# Interface substitutions in a minibinder against a YlxR domain-containing protein

The target is a YlxR domain-containing protein from Mycoplasmatota, and the sequence used may represent one domain of it.

Target sequence: MVKPIQRKSIVDNKIYDIDLLLRFSKDKNNLISFDPYKKNPGRGAYCLNDSEQIEILFKRRLLNKAFKQNIDIQKYNEIRKEVDEWVNKISKNENQTLAH

The binder is a helical miniprotein of 85 residues, starting from this sequence: QKLTEEEKEELHLLIMTLAIYVYNLKKNEKYKGYAEKLKKVKEKHFSDIAAYYYEAYGKVPKERIEAFKKEFEELLKEVKEELKQ

A model of the two together, with the target as the first chain:
């Protein structure tokens, strides 16, 4: 039996199965991106897909420490919008797929 | 044979959706047993694919995805009936 891939959430430092986590990536050019499909190359930082952990990540700007890089507020706002859209997409998919 | 990019994205979305649903259901001790049953259905069909999420989505046979959906939906209907009671 193959165990699922697991990663640590940067918010609570606990280990979760990767399918519970949101991924953020840093590429070779130091570009920070939201990576909802977990396909971007580069260094990853992870956060549990949980409303409280997401709020903490953005309020405390935890990607700065995770990526050792000062990330400006405009980039955080852009990423937050993408995360909110993704989380909403998951909620809608739950209603549409699992209701049938 | 191979999943299109859209189909790979749909599979990823499905897996993440089900994982979060099971995780949240598991928080309630009353429903922890049902959460474990749903998790086992996911593991039955996708335990070997956990290593493929980033590298080989296109190799997942469509028949396996459909078998998983059917079994998961059947068990989920039982769980939802219990939650209404």
């Amino acid at each position: 039996m193959v165990k699922p891939i697991q990663r640590k959430s940067i918010v609570d430092n606990k280990i979760y199965d990767i399918d519970l986590l949101l991924r953020f990536s840093k590429d070779k050019n130091n570009l920070i991106s939201f990576d909802p499909y977990k396909k971007n190359p580069g260094r990853g930082a992870y956060c549990l897909n949980d409303s409280e952990q997401i709020e903490i990540l953005f309020k405390r700007r935890l990607l700065n420490k995770a990526f050792k890089q000062n990330i400006d507020i405009q980039k955080y706002n852009e990423i937050r919008k993408e995360v909110d859209e993704w989380v909403n997409k998951i909620s809608k998919n739950e209603n549409q797929t699992l209701a049938h | 044979q191979k999943l299109t990019e859209e189909e790979k994205e749909e599979l990823h979305l499905l897996i993440m959706t089900l994982a979060i649903y099971v995780y949240n259901l598991k928080k309630n001790e009353k429903y922890k047993g049902y959460a474990e049953k749903l998790k086992k259905v996911k593991e039955k069909h996708f335990s070997d694919i956990a290593a493929y999420y980033y590298e080989a989505y296109g190799k997942v046979p469509k028949e396996r995805i459909e078998a998983f959906k059917k079994e998961f939906e059947e068990l989920l209907k039982e769980v939802k009936e219990e939650l209404k009671q």

The site on the target includes a helical segment bearing D19 and L20, a loop spanning P36 to K39, and a C-terminal helix bearing W86, K89 and I90. The starting binder meets it mainly through helix 1, with further contacts from helices 2 and 4.

All structures and effects on binding described here come from computation, not experiment. Each mutant is compared with the baseline, the best design up to that point. Substitutions are always in the binder, and target residues are identified as such.

## Mutant 1

L13->Q + M16->K + A19->L ranks far lower than the starting design. In the baseline, these helix 1 residues lie against target W86, I90, D19 and L20, among others. The mutant cannot be placed reliably, so its contacts are unknown. Polar groups facing a hydrophobic patch and crowding at position 19 are both plausible causes.

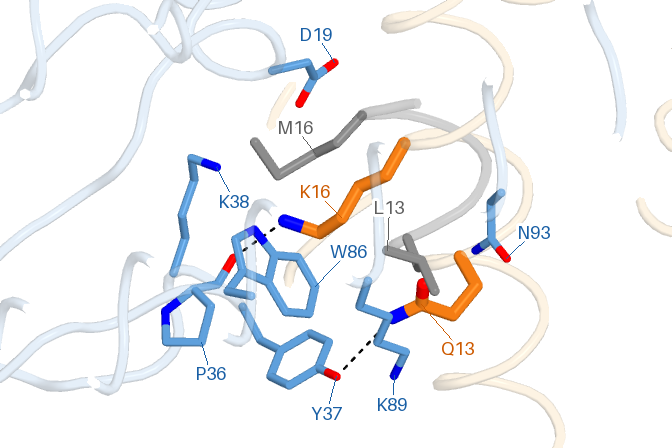
M16->K and L13->Q, with old side chains in gray, new ones in orange, and target residues including D19, W86 and K89 in blue. The close-ups each come from a single predicted structure, whose polar contacts are dashed; the discussion ignores those that don't recur across predictions.

## Mutant 2

L13->I + S47->T + E73->H ranks lower. I13 keeps the leucine's partners, target W86, K89, I90 and N93, while T47 makes no lasting contact and H73 reaches target T97. The salt bridge from binder E9 moves from target K39 to K89, and binder I20 leaves target L20. A β-branched residue may fit helix 1 less well here, although its effect is not isolated.

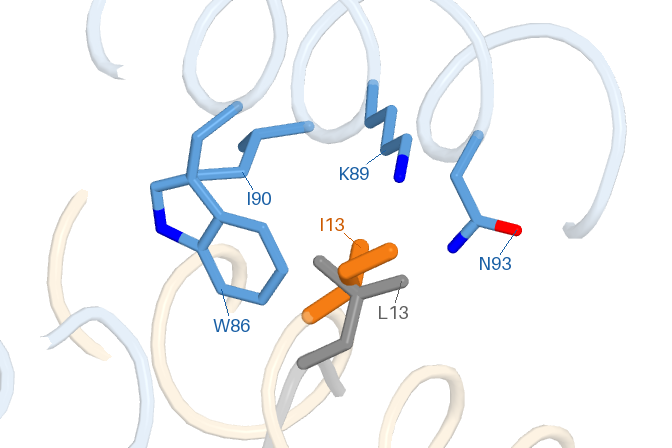
L13->I beside target W86, K89, I90 and N93.

## Mutant 3

K42->A + Y53->F + E73->R also ranks below the baseline. Alanine removes the salt bridge between helix 2 and target D19, and F53 loses a glancing contact with target I18. R73 gains a hydrogen bond to the backbone of target T97, which perhaps cannot make up for the missing charge pair.

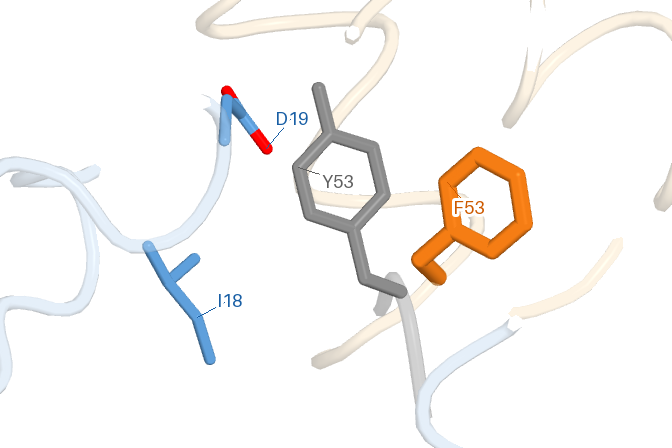
Y53->F near target I18 and D19.

## Mutant 4

With E9->K + H12->I + A50->L, the design ranks lower. Positions 9 and 12 still touch target Y37, but K9 cannot pair with target K39, and I12 lacks the histidine's hydrogen bond to the backbone of target P36 and its packing against target K38 and W86. L50 finds no stable partner. The binder also shifts, which makes the cause hard to assign.

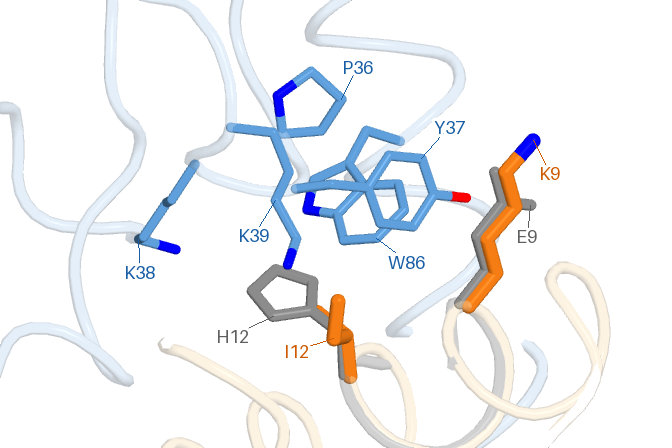
H12->I and E9->K with target P36, Y37, K38, K39 and W86.

## Mutant 5

E9->M + L14->N + A50->W lowers the ranking. M9 stays against target Y37 but gives up the salt bridge, N14 adds a hydrogen bond to target N93, and W50 only grazes the surface. Binder I15 and M16 both lose contact with target D19, suggesting that helix 1 is less well seated.

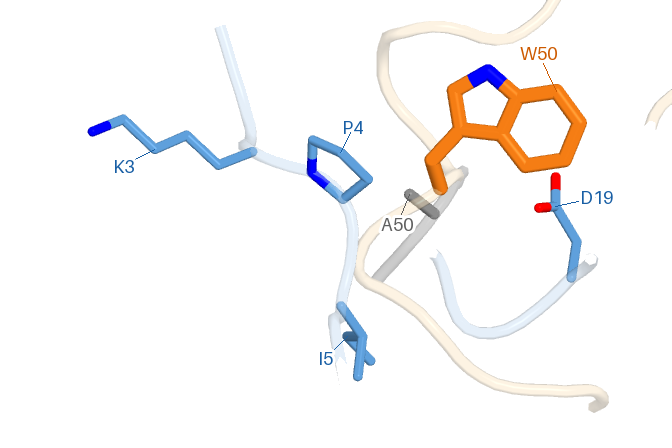
A50->W near target K3, P4, I5 and D19.

## Mutant 6

E5->R + T17->N + K42->N ranks far lower, and no dependable model of the complex emerges. In the baseline, T17 rests against target I90, N93 and E94 and hydrogen bonds to that asparagine, while K42 pairs with target D19. Disturbing both points may be too much, and R5 could add repulsion near target K39.

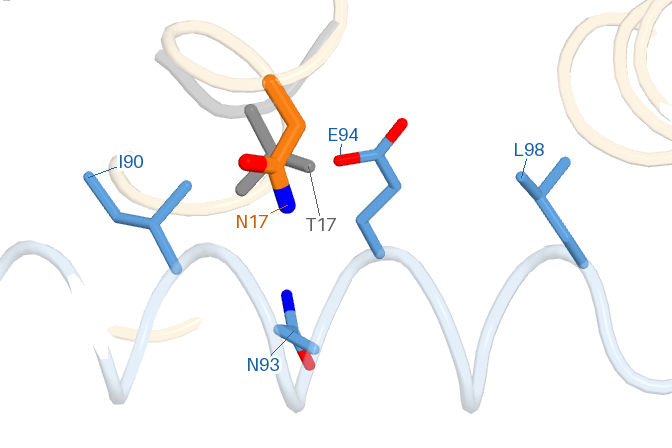
T17->N with target I90, N93, E94 and L98.

## Mutant 7

The combination E9->H + L14->T + Y54->D ranks lower. H9 loses the salt bridge to target K39, which now pairs with binder E5 and touches binder D54. T14 remains peripheral. Binder H12 loses its contacts with target P36, K38 and W86, so a looser hold on this region may outweigh the new charge pair.

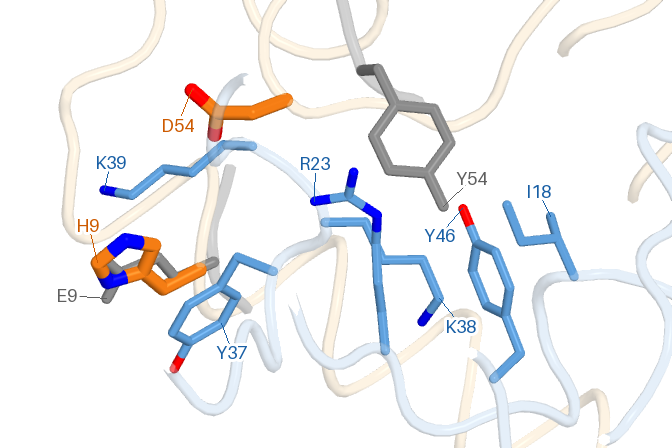
E9->H and Y54->D with target residues including Y37, K38 and K39.

## Mutant 8

T4->S + A19->F + P61->S ranks far below the baseline. Loop positions 4 and 61 make no persistent contact with the target before or after, which points to position 19. Alanine there fits against target D19 and L20, whereas phenylalanine retains only the aspartate. The helix probably passes too close to the target to accommodate a ring.

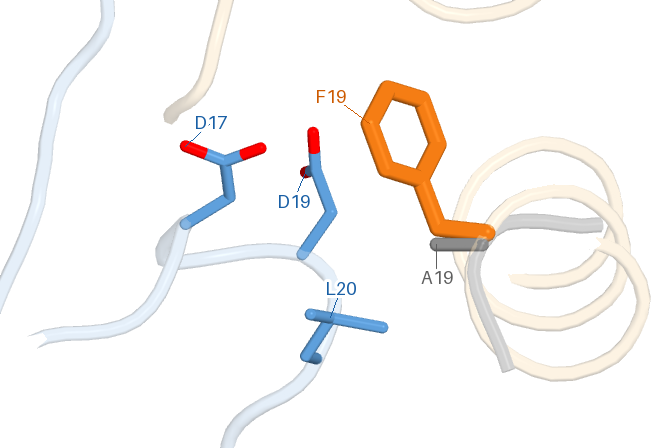
A19->F beside target D17, D19 and L20.

## Mutant 9

L13->F + Y21->W + Y53->P ranks higher, and all three substitutions enter the baseline. F13 sets an aromatic ring against target W86, K89 and I90. Where Y21 lay against target E94 and L98, W21 touches target S91 and donates a hydrogen bond to the backbone of target I90. P53, in helix 3, has no stable contact in this model.

The binder shifts, bringing its I20 onto target I90 and moving the hydrogen bond of its H12 from the backbone of target P36 to that of Y37. A better fit along the target's C-terminal helix is a reasonable explanation, but no single substitution can be credited.

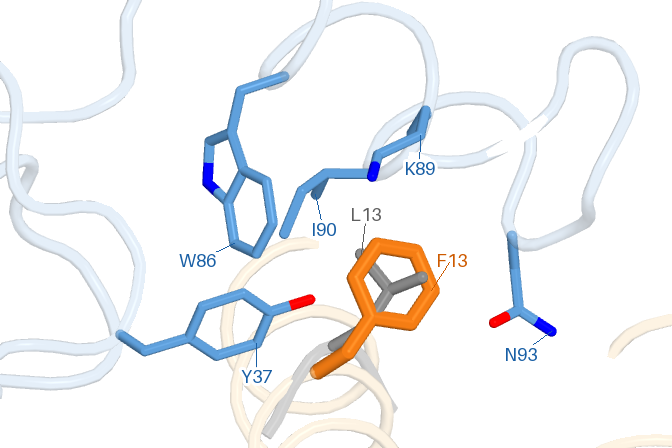
L13->F with target Y37, W86, K89, I90 and N93.

## Mutant 10

Against the new baseline, F13->Y + I20->F + W21->F ranks far lower. Y13 gains a hydrogen bond to the backbone of target K89, but F20 loses target L20 and I90, keeping only target N49. F21, lacking the indole NH, loses the backbone hydrogen bond and lies against target E94 and L98. The binder moves again, apparently undoing much of the previous rearrangement.

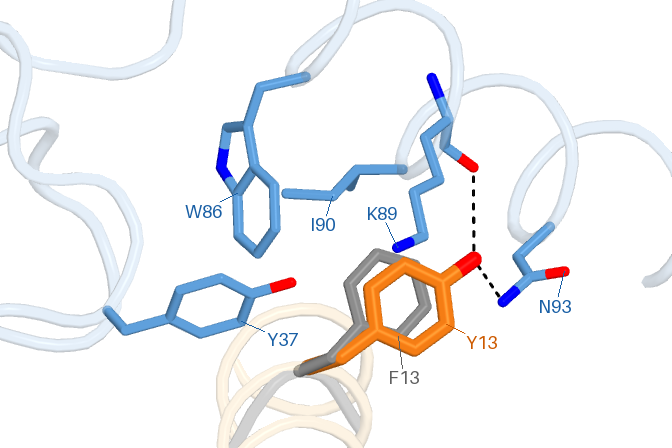
F13->Y with target Y37, W86, K89, I90 and N93.

## Mutant 11

H12->I + M16->Q + I65->F ranks higher and becomes the baseline. I12 keeps contact with target Y37 but gives up the histidine's hydrogen bond. Q16 leaves the methionine's partner, target W86, stays against target D19, and hydrogen bonds to target K38 and the backbone of target P36. F65 makes no lasting contact.

Glutamine may take over the polar attachment to the target loop, which could explain why I12 is acceptable here although it featured in the lower-ranked mutant 4.

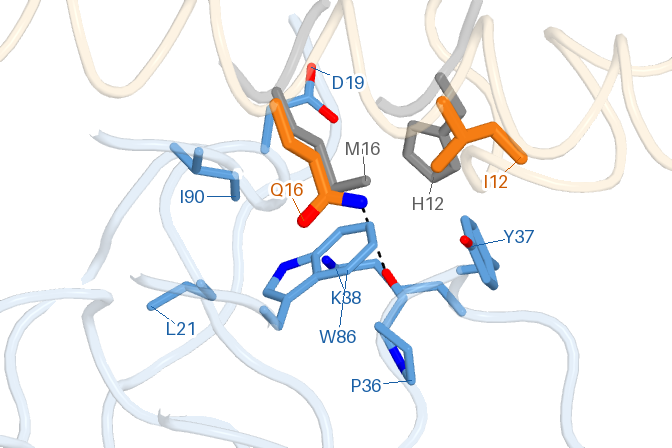
M16->Q and H12->I with target residues including D19, P36, Y37 and K38.

## Mutant 12

E9->K + Q16->M + A51->G ranks about level with the baseline, which is retained. K9 replaces the salt bridge to target K39 with a close pair of like charges, and M16 trades both hydrogen bonds for packing on target W86. G51, like alanine, only brushes target I5. The contacts do not readily explain the tie, which suggests that these polar interactions are dispensable here.

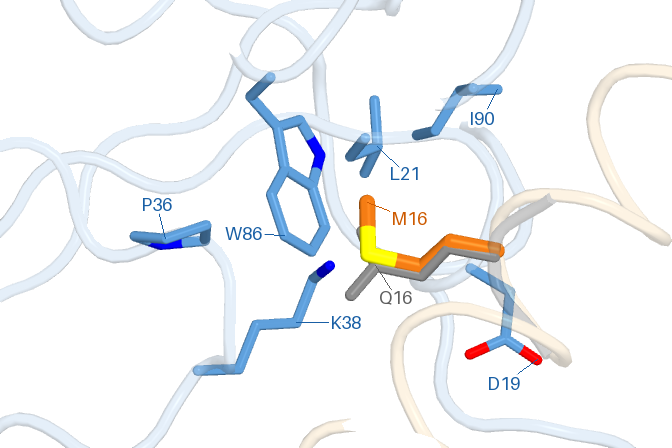
Q16->M with target residues including P36, K38 and W86.

## Mutant 13

Q16->I + K69->H + K80->Q ranks lower. I16 touches target W86 but cannot hydrogen bond to the loop, and both it and binder I15 lose target D19. In helix 4, Q80 drops the lysine's hydrogen bond to the backbone of target K92, while position 69 stays out of contact. Either set of losses could account for the decline.

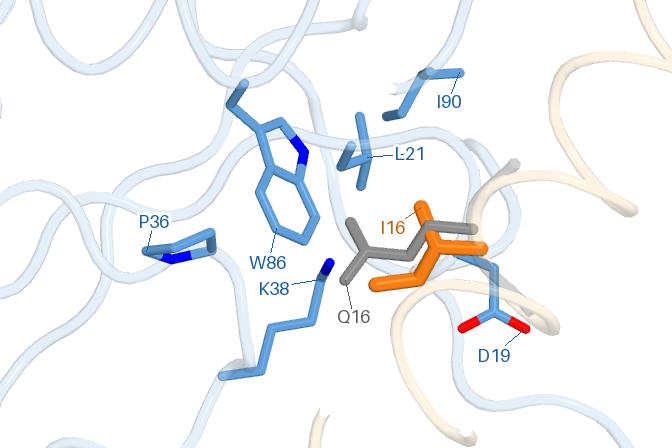
Q16->I with target residues including D19, P36, K38 and W86.

## Mutant 14

F13->L + K37->A + A50->G leaves the ranking essentially unchanged and is not carried forward. L13 holds target W86, K89 and I90 without reaching target N93 and N95. G50 loosens the contact with target V2, and binder position 37 lies outside the interface. Leucine thus appears adequate, so the gain in mutant 9 may owe little to F13.

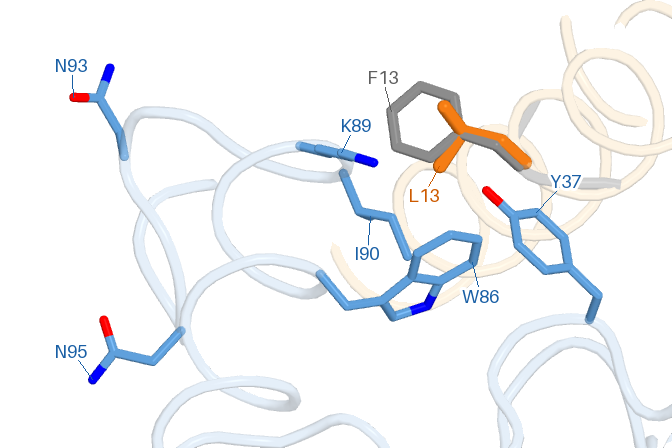
F13->L with target residues including W86, I90, N93 and N95.

## Mutant 15

Q16->M + Y23->A + K80->L ranks below the baseline. M16 again swaps the loop hydrogen bonds for target W86, A23 scarcely reaches target L20, and L80 exchanges its hydrogen bond for contact with target L98. Because M16 is tolerated in mutant 12, losing the tyrosine's packing or the lysine's bond is the likelier cause.

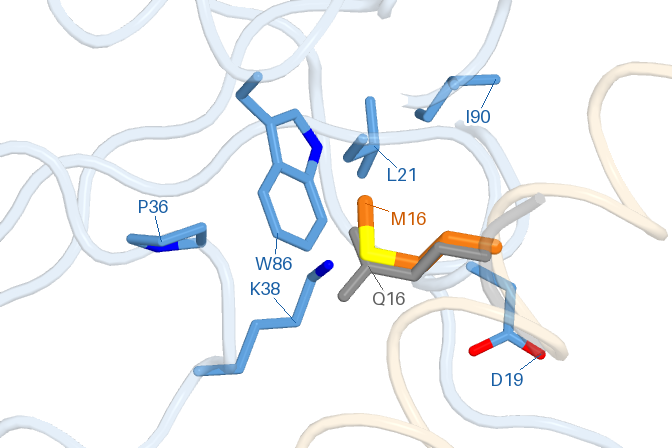
Q16->M beside target residues including D19, L21 and W86.

## Mutant 16

With E10->D + Y52->I + K69->F, the ranking is lower. In the baseline, the binder's loop residue Y52 lies against target I18 and K38 and hydrogen bonds to target R23 and Y46. Isoleucine, with neither ring nor hydroxyl, loses all of these, which is probably the main cost. The shorter D10 also loses target N95, and F69 makes no regular contact.

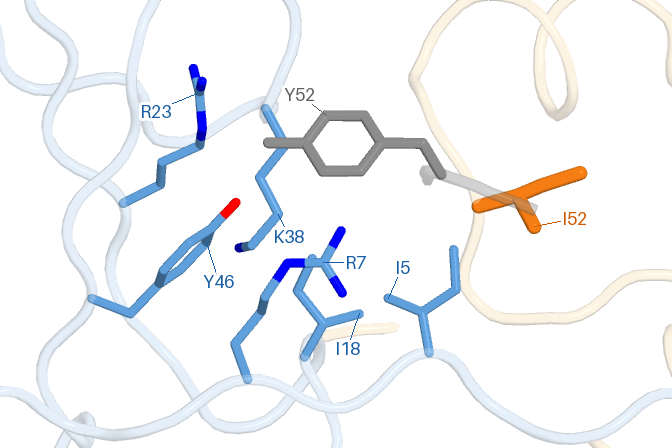
Y52->I with target residues including I18, R23, K38 and Y46.

## Mutant 17

E10->R + Q16->M + A50->L ranks lower. R10 no longer touches target N95, M16 turns from the loop to target W86, and L50 keeps the contact with target V2. Binder T17 and W21 both disengage from target I90, so poorer seating on the target's C-terminal helix may matter more than the methionine itself.

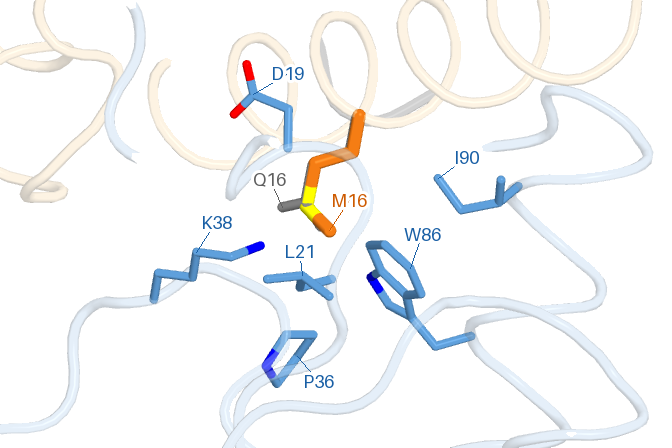
Q16->M near target residues including K38, W86 and I90.

## Mutant 18

E10->I + Q16->F + A19->I ranks far lower. I10 loses target N95. F16 packs broadly against target D19, L21, L22, W86 and I90 but lacks the glutamine's hydrogen bonds, and I19 keeps the alanine's partners. Binder I15 and W21 lose packing, suggesting that the added bulk displaces the helix, in line with the other enlargements at position 19.

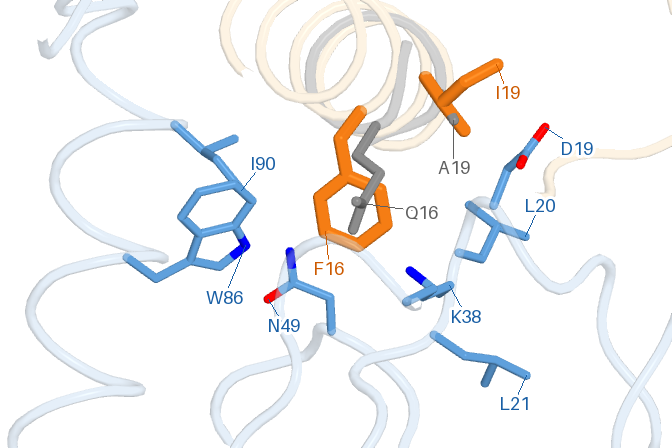
Q16->F and A19->I with target residues including D19, L20, L21 and W86.

## Mutant 19

Y52->W + F72->Y + K80->T ranks lower than the baseline. W52 keeps target I18 but loses target K38 and the hydrogen bonds to target R23 and Y46. Y72 gains a hydrogen bond to target N93, while T80 loses the one to target K92. Together with mutant 16, this suggests that position 52 benefits from the tyrosine hydroxyl.

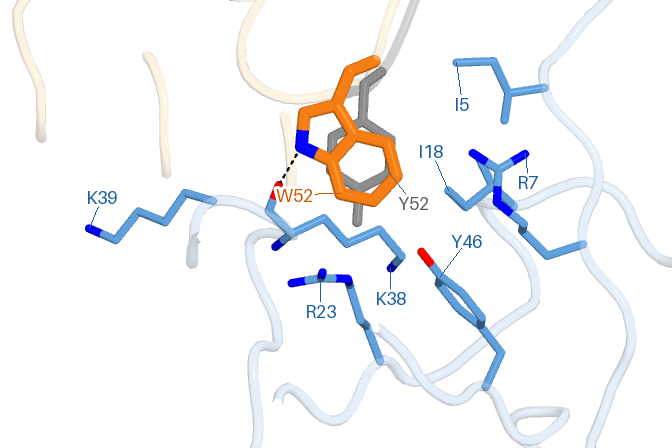
Y52->W with target residues including I18, R23, K38 and Y46.

## The final design and what the target favors

The best design is mutant 11, which ranks far higher than the start and has a confidently predicted interface. It carries H12->I + L13->F + M16->Q + Y21->W + Y53->P + I65->F.

Final sequence: QKLTEEEKEELIFLIQTLAIWVYNLKKNEKYKGYAEKLKKVKEKHFSDIAAYPYEAYGKVPKERFEAFKKEFEELLKEVKEELKQ

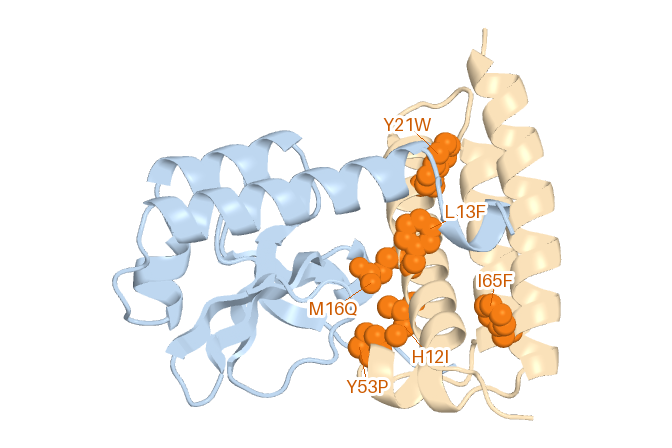
The final complex, with the target in pale blue, the binder in pale orange, and side chains that differ from the start as orange spheres.

Because every mutant combines substitutions, preferences at single positions are inferences. The predictions favor an interface carried by binder helix 1, with phenylalanine or leucine at 13 against target W86 and I90, threonine at 17 beside target N93, and a small alanine at 19. They also favor isoleucine at 20 between target L20 and I90, tryptophan at 21 to hydrogen bond to the target backbone, and tyrosine at 23 against target L20. Glutamine at 16, paired with isoleucine at 12, suits the target loop, although methionine can serve.

Beyond that helix, the predictions favor lysine at 42 opposite target D19, tyrosine at 52 to reach target R23 and Y46, and lysine at 80 for the backbone of target K92. The charge at binder position 9 seems less important in the final design. They disfavor enlarging position 19, placing phenylalanine at 16 or 20, and removing the polar contacts at 17, 21, 42, 52 or 80, even when new packing appears in exchange.